The target is a barstar family protein from an uncultured Friedmanniella species.

Target sequence: MAGEEPGADGLTWLEPDQLGEALALWRAEHPEGTVLELRGERAADRSAFFDEAATAWSLPSWFGRNWDALYDALNDLSWLDRPACLLVVHRADRLLRDSPEQREVLLRVLADASRRWADNPGPGTFTTLLVTDGDTAGG

Starting nanobody, numbered sequentially along the chain: DVQLQASGGGSVQAGGSLRLSCVASQNISDFRAVGWYRQVPGSQRERVALIYRGRTDYAGSVEGRFTISRDNAKNSIYLQMNNLKPEDSAVYYCRAASRDPYWGQGTQVTVSS

Predicted complex (target, then binder):
């Protein structure tokens, strides 16, 4: 594990002041890994999310913009140039804030992908850190 | 373990063409991702062309000028580079991956104005 344990939802939630140490520990464990960053405040609905994700994960231009395609991609990662991947979601309280049902789907996709990588050890890995701020509109 | 050998680099005047080849030591049909990357000294490698799950994608800077292809029977990956510009000068690396990535050693492309 990257030094953080998932919570009850299978995800790792951090306050902003915890991120620095978590990144340092992860990088020490994965010196050849890739850190990808997604800005939750720029991903308030489904369309905005996939725009942000395409940039953050260097997705091919033809990538299908749907949850099944994302799940398959997160369980593959072969298009990324390094075998280990850490996704950091900043302002995760704002992620899909305008689409709560889609937010639940995304969080399950991230948790399930992380679990599958953990269950099938190899040089690749996928871990997500969800960073909240104190500005959340209810959580 | 898979070995990739990249070749076909060289010097060419702006507007010219080169074809890069990358030969794998083993069967490449199972790789989900094959691609070409380039790097200038002091910069990160950038992806210029990708075949992922049978579909191609290109960096905007090379769209319409470069064509990636693969020939599974020859265990080879190619990059046809047309209308070359001085800013295309770099060391070019091929990559093939499924769960594990493999990189070629690189071939220098130099485009003079």
């Amino acid at each position: 594990m990257a030094g953080e344990e998932p919570g009850a939802d299978g995800l790792t939630w951090l306050e902003p002041d915890q991120l620095g140490e978590a990144l340092a520990l992860w990088r020490a464990e994965h010196p050849e890994g890739t850190v990808l960053e997604l800005r939750g405040e720029r991903a308030a609905d489904r369309s905005a999310f996939f725009d942000e994700a395409a940039t953050a994960w260097s997705l091919p231009s033809w990538f299908g913009r749907n949850w099944d395609a994302l799940y398959d991609a997160l369980n593959d990662l072969s298009w990324l140039d390094r075998p280990a991947c850490l996704l950091v979601v900043h302002r995760a309280d704002r992620l899909l804030r305008d689409s709560p049902e889609q937010r639940e789907v995304l969080l399950r996709v991230l948790a399930d992908a992380s679990r599958r990588w953990a269950d099938n050890p190899g040089p690749g890995t996928f871990t997500t850190l969800l960073v909240t701020d104190g500005d959340t509109a209810g959580g | 373990d898979v070995q990739l050998q990249a070749s076909g680099g060289g010097s060419v005047q702006a507007g010219g063409s080169l074809r890069l080849s990358c030969v794998a030591s083993q069967n490449i049909s199972d790789f989900r991702a094959v691609g070409w990357y380039r790097q200038v000294p002091g910069s990160q490698r950038e992806r210029v062309a990708l075949i992922y799950r049978g579909r191609t994608d290109y960096a905007g800077s090379v769209e319409g000028r470069f064509t990636i292809s693969r020939d599974n029977a020859k265990n080879s990956i190619y990059l046809q580079m047309n209308n070359l510009k001085p800013e295309d000068s770099a060391v070019y690396y091929c990559r093939a991956a499924s769960r594990d990535p493999y990189w070629g050693q690189g071939t220098q492309v130099t485009v003079s104005s």

All structures and binding effects here are model predictions, so experiments might show something different.

## Mutant 1

Will R32E+A33E+L50K+Y52V let the binder engage the target more strongly?

Result: No, far less strongly, the model predicts, and it finds no reliable pose. Originally, binder Arg32 forms a salt bridge with target Asp76, Ala33 rests on target Ser78, and Leu50 and Tyr52 cover target Trp79. Acids near Asp76 and lost hydrophobic cover could both hurt, but no single mutation can be blamed.

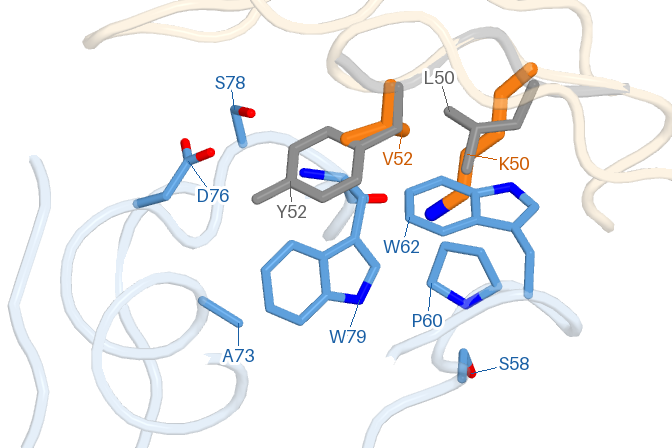
Y52V and L50K on the earlier pose near target Trp62 and Trp79, with old side chains gray, new ones orange and target residues blue. Only one of the repeated predictions is pictured each time, with dashes for its possible hydrogen bonds; the text counts only contacts that most of the models share.

## Mutant 2

Is P101R predicted to improve on the running best, still the starting design?

Result: No, it is roughly equal and is not kept. In the binder's CDR3 loop, Pro101 touches target Pro83. Arginine keeps that contact and hydrogen-bonds to the backbone of target Leu77, Leu80 and Arg82, yet these additions bring no clear gain.

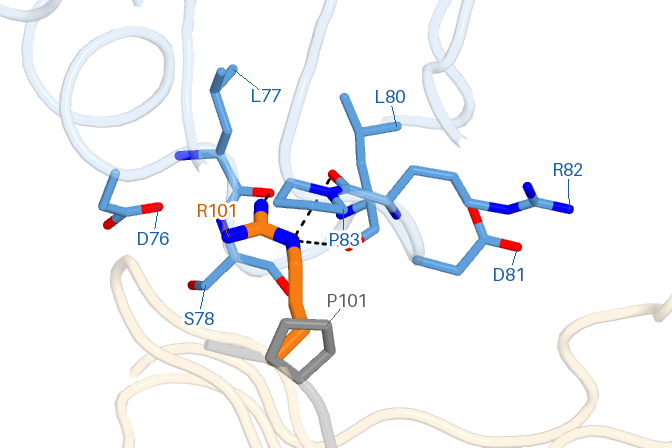
P101R near target Leu77, Leu80, Arg82 and Pro83.

## Mutant 3

What happens to binding when the binder carries A33G?

Result: Predicted binding deteriorates, and the pose becomes uncertain. Ala33, in CDR1, sets its methyl group against target Ser78. Glycine removes that group and may also loosen the loop.

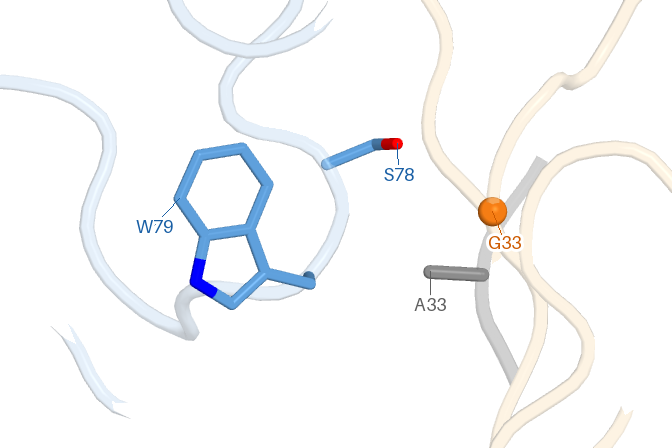
A33G beside target Ser78 and Trp79.

## Mutant 4

Is D57L a better, worse or equivalent binder?

Result: A far worse binder by prediction, with no dependable placement. Asp57, in CDR2, lies against target Pro60 and hydrogen-bonds to both the side chain and backbone of target Ser61. Leucine's side chain cannot form such bonds, which probably explains the loss.

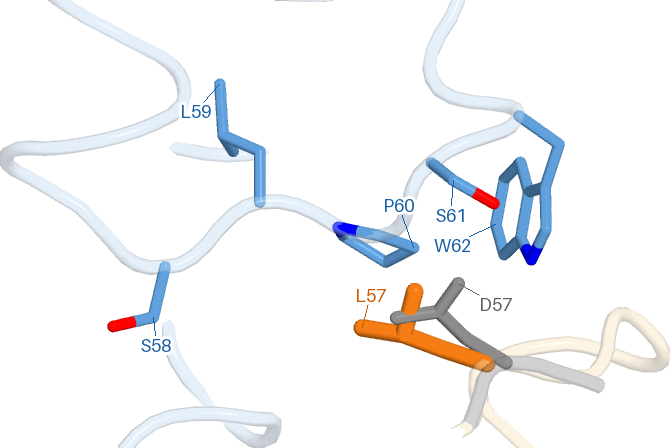
D57L on the earlier pose, near target Pro60 and Ser61.

## Mutant 5

Is binding enhanced by T56L?

Result: No, predicted binding is diminished, and the pose is in doubt. Thr56, in CDR2, uses its backbone to hydrogen-bond with target Trp62. Leucine has the same backbone atoms, so any harm may come indirectly through loop shape.

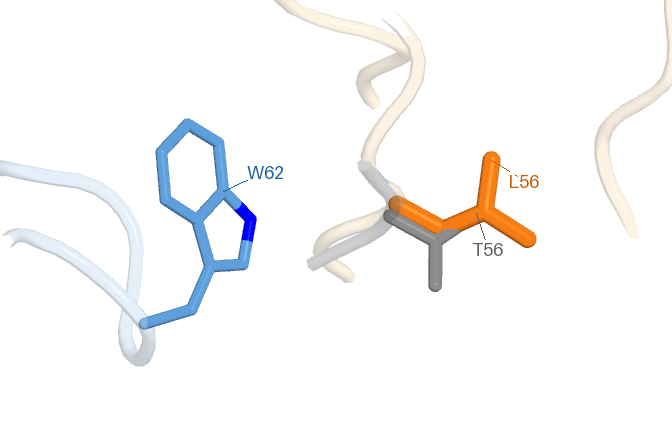
T56L beside target Trp62.

## Mutant 6

Will L50M let the binder hold the target more strongly?

Result: No, the model expects a weaker hold and cannot settle on a pose. Leu50, in CDR2, sits against target Trp79. Methionine is also hydrophobic but is longer and more flexible, suggesting that shape matters here.

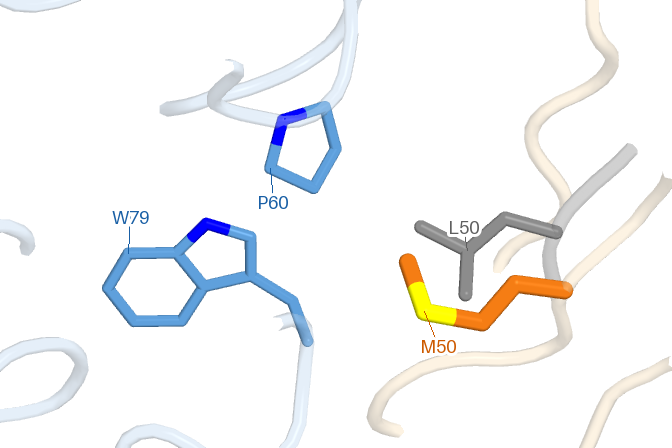
L50M near target Pro60 and Trp79.

## Mutant 7

Is R32T+R53K+S98H+P101R predicted to improve on the running best?

Result: Yes, and it becomes the running best. Binder position 32 trades its salt bridge with target Asp76 for a hydrogen bond to Ser78, while binder Tyr52 stops leaning on Asp76. Positions 53 and 98 only graze the target before and after. Arg101 again bonds to the backbone of target Leu77, Leu80 and Arg82. Since P101R alone was neutral, the credit stays with the combination.

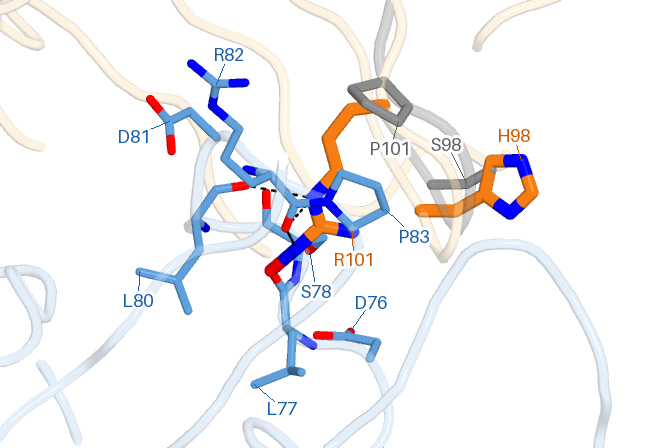
P101R and S98H near target Asp76, Ser78, Leu80 and Arg82.

## Mutant 8

What happens to binding when the binder carries T56P?

Result: Predicted binding improves, and the mutation is kept. The backbone hydrogen bond to target Trp62 persists, so contacts do not explain the gain. Proline may hold CDR2 in a suitable shape that threonine supports less well and leucine less still.

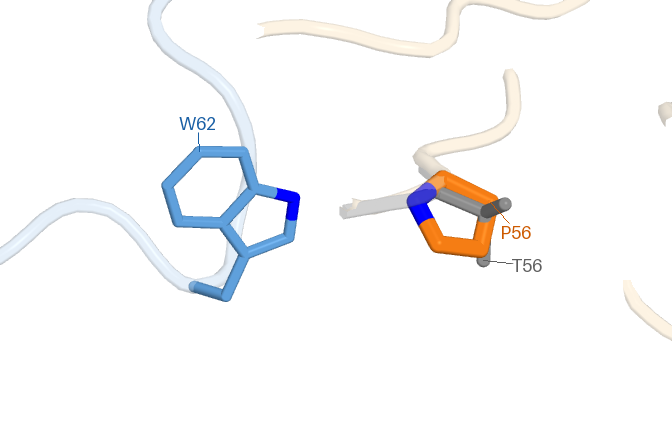
T56P beside target Trp62.

## Mutant 9

Is R95N a better, worse or equivalent binder?

Result: A better binder by prediction, and the new running best. Arg95, at the base of CDR3, hydrogen-bonds to the backbone of target Ser78 and Leu80, whereas asparagine makes no lasting contact. Binder Thr32 loses its hydrogen bond to Ser78, but both it and Tyr52 now nestle against that residue. The shorter side chain may let its neighbors settle more comfortably.

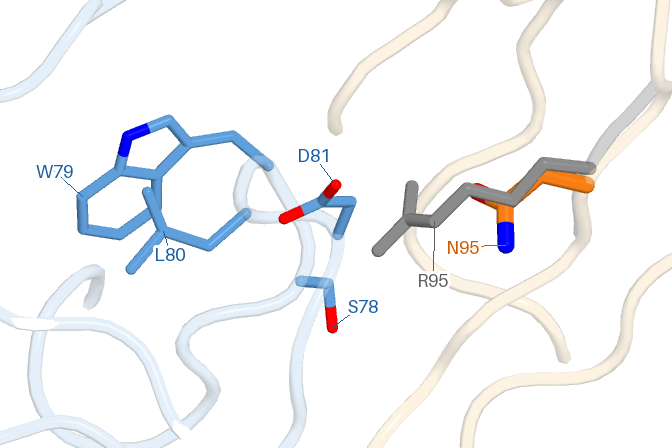
R95N near target Ser78, Leu80 and Asp81.

## Mutant 10

Is binding enhanced by H98S?

Result: Yes, predicted binding is enhanced, and this return to serine is kept. Either residue at this CDR3 position only brushes the target, but other contacts shift. Binder Thr32 gains a hydrogen bond to target Asp76, and framework Arg45 pairs with target Asp81, though close to the like-charged Arg82. Binder Tyr52 and Lys53 lose their bonds to Asp76, and Tyr52 leaves Ser78. A smaller residue may let the loop seat better.

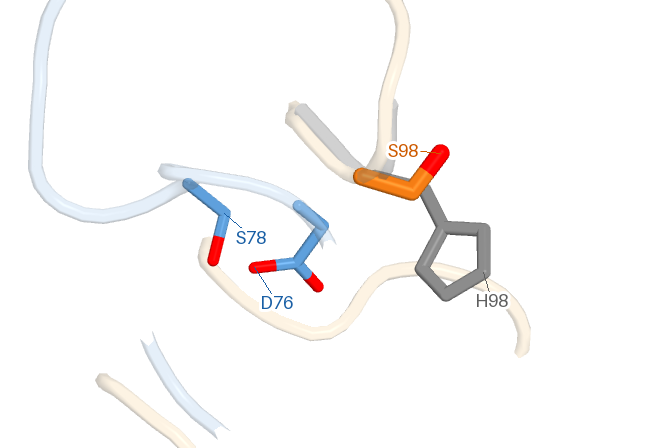
H98S near target Asp76 and Ser78.

## Mutant 11

Will S98G let the binder engage the target more strongly?

Result: No, about as strongly in the prediction, so serine stays. Glycine likewise skims target Asp76 and Ser78. Binder Tyr52 gains contact with Asp76 while Arg99 and Arg101 lose theirs. The serine hydroxyl appears dispensable.

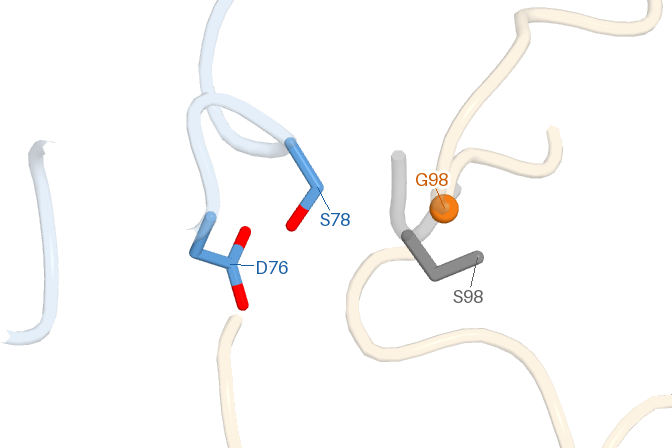
S98G near target Asp76 and Ser78.

## Mutant 12

Is Y52R predicted to improve on the running best?

Result: No, it is a large step backward, with no trustworthy pose. The ring of Tyr52, in CDR2, lies against target Pro60, Trp62 and Trp79. A flexible, charged arginine is probably a poor substitute in this largely nonpolar patch.

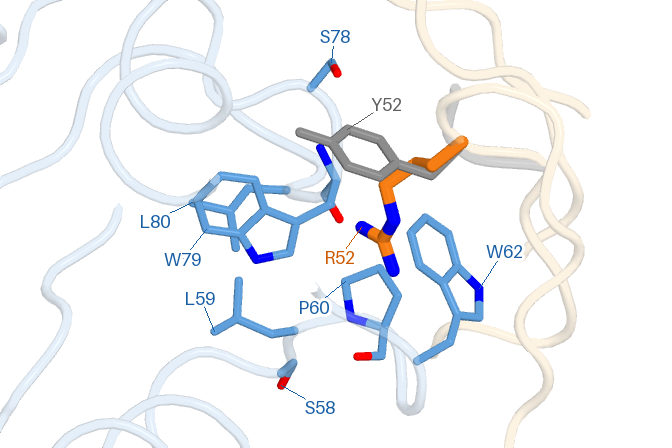
Y52R on the earlier pose, near target Pro60, Trp62 and Trp79.

## Mutant 13

What happens to binding when the binder carries A97G?

Result: Predicted binding deteriorates sharply. Ala97, in CDR3, presses against target Ser78, which glycine hardly reaches. Binder Tyr52 and Arg101 pick up contact with Ser78, but Arg101 loses its bond to the target Asp76 backbone and Lys53 its salt bridge with target Asp72. The methyl group may both fill space and steady the loop.

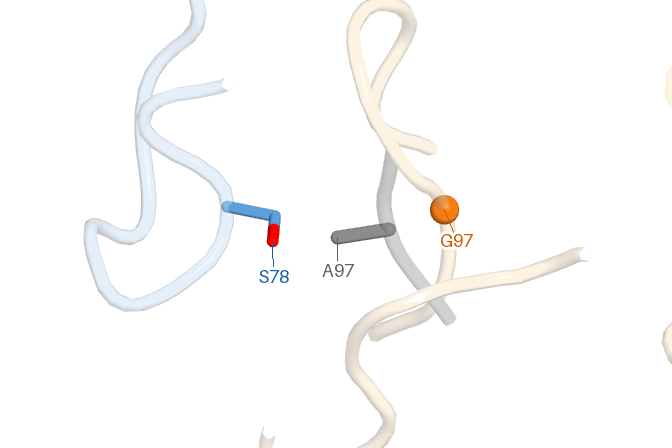
A97G beside target Ser78.

## Mutant 14

Is Y52T a better, worse or equivalent binder?

Result: A far worse binder by prediction, and its placement is unresolved. Threonine keeps a hydroxyl but is probably too short to span target Pro60, Trp62 and Trp79. Together with Y52R, this suggests that the broad aromatic ring is what counts.

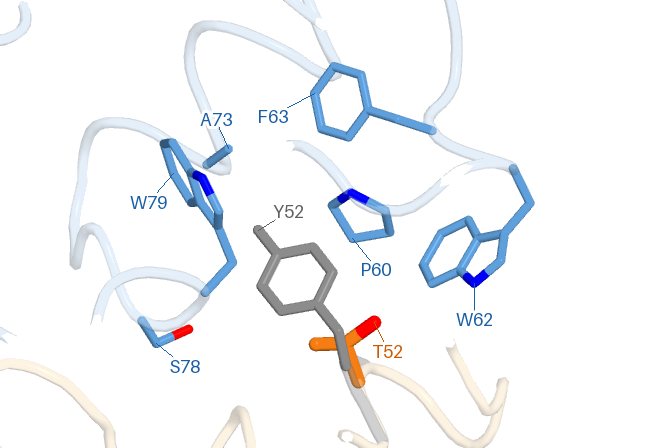
Y52T on the earlier pose, near target Pro60, Trp62 and Trp79.

## Mutant 15

Is binding enhanced by L50E?

Result: No, predicted binding is greatly diminished, and no convincing pose emerges. Glutamate replaces the hydrophobic partner of target Trp79 with a charge that would likely be costly to bury.

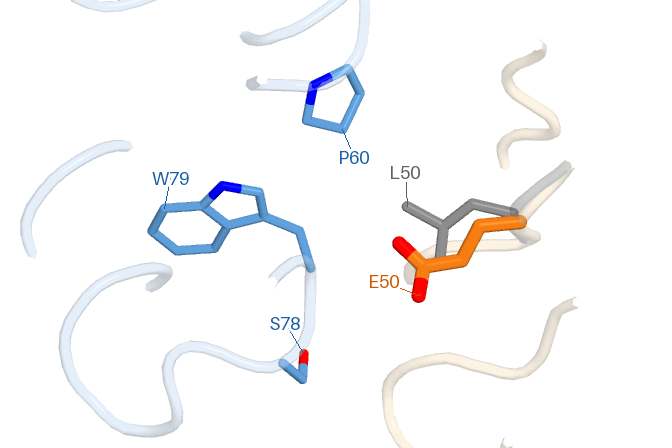
L50E on the earlier pose, near target Trp79.

## Mutant 16

Will L50Y let the binder hold the target more strongly?

Result: No, far less strongly, according to the model. Tyrosine still meets target Trp79 and even adds a hydrogen bond to the backbone of target Ser78, so the contacts do not explain the drop. As with methionine, the site may simply fit leucine's compact shape better.

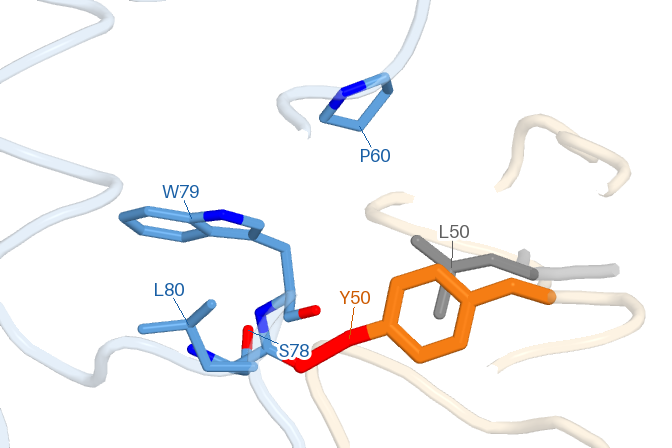
L50Y near target Ser78 and Trp79.

## Mutant 17

Is T32I+Y52R+S98N+R99K predicted to improve on the running best?

Result: No, it is a large step backward and cannot be placed reliably. Isoleucine lacks the hydroxyl with which binder Thr32 can bond to target Asp76 and Ser78. Binder Arg99, also replaced, bonds to the backbone of target Asn75 and Asn120 and lies against Trp117. Y52R was very damaging alone, so the other mutations cannot be judged.

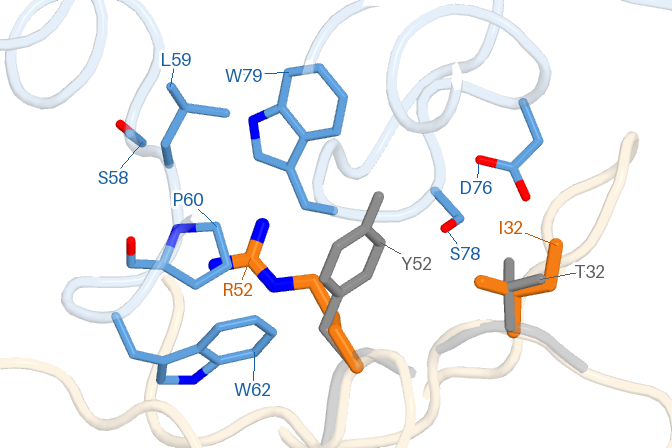
Y52R and T32I on the earlier pose, near target Trp62, Asp76 and Trp79.

## Mutant 18

What happens to binding when the binder carries R101I?

Result: Predicted binding deteriorates. Isoleucine still touches target Asp81 and Arg82 but gives up Pro83 and arginine's hydrogen bonds to the backbone of Asp76, Leu77 and Leu80. Binder Lys53 also loses its salt bridge with target Asp72. Those backbone bonds may matter in this design, although proline did equally well without them in the starting one.

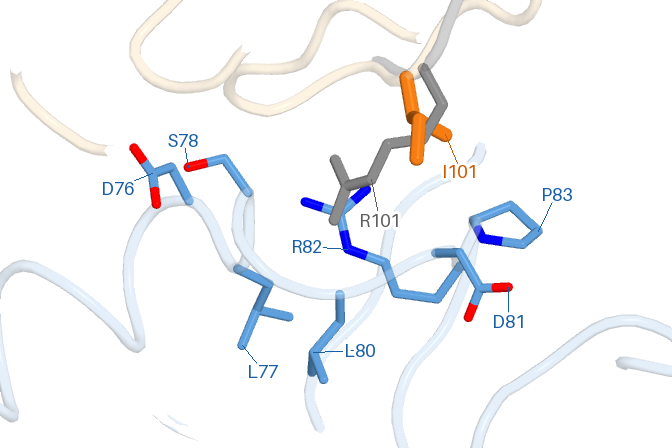
R101I near target Asp76, Leu77, Leu80, Asp81 and Arg82.

## What the target wants

The best design overall is mutant 10, which carries R32T+R53K+T56P+R95N+P101R. It is predicted to bind far better than the start, and its interface is modelled with confidence.

Final sequence: DVQLQASGGGSVQAGGSLRLSCVASQNISDFTAVGWYRQVPGSQRERVALIYKGRPDYAGSVEGRFTISRDNAKNSIYLQMNNLKPEDSAVYYCNAASRDRYWGQGTQVTVSS

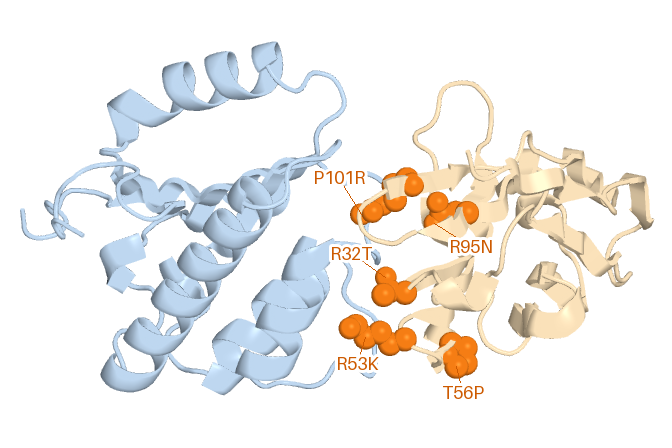
The final complex, with the target pale blue, the binder pale orange and side chains that differ from the start as orange spheres.

The predictions favor a closely fitted hydrophobic center, with binder Leu50 on target Trp79 and the aromatic Tyr52 across target Pro60, Trp62 and Trp79. Beside it, they favor Asp57 bonding to target Ser61, proline at 56, and the small methyl groups of Ala33 and Ala97 against target Ser78.

Around that center, the favored design offers polar partners. Binder Thr32 bonds to target Asp76 and Ser78, Lys53 and Arg45 pair with target Asp72 and Asp81, and Arg99 and Arg101 reach the target's backbone, though most of these are not tested singly. Asparagine is preferred to arginine at 95, and a small residue suits 98.

The predictions argue against charge or a different shape at 50 and 52, glycine at 33 or 97, leucine at 56 or 57, and isoleucine at 101. Extra hydrogen bonds alone do not ensure better predicted binding, and fit appears to matter more.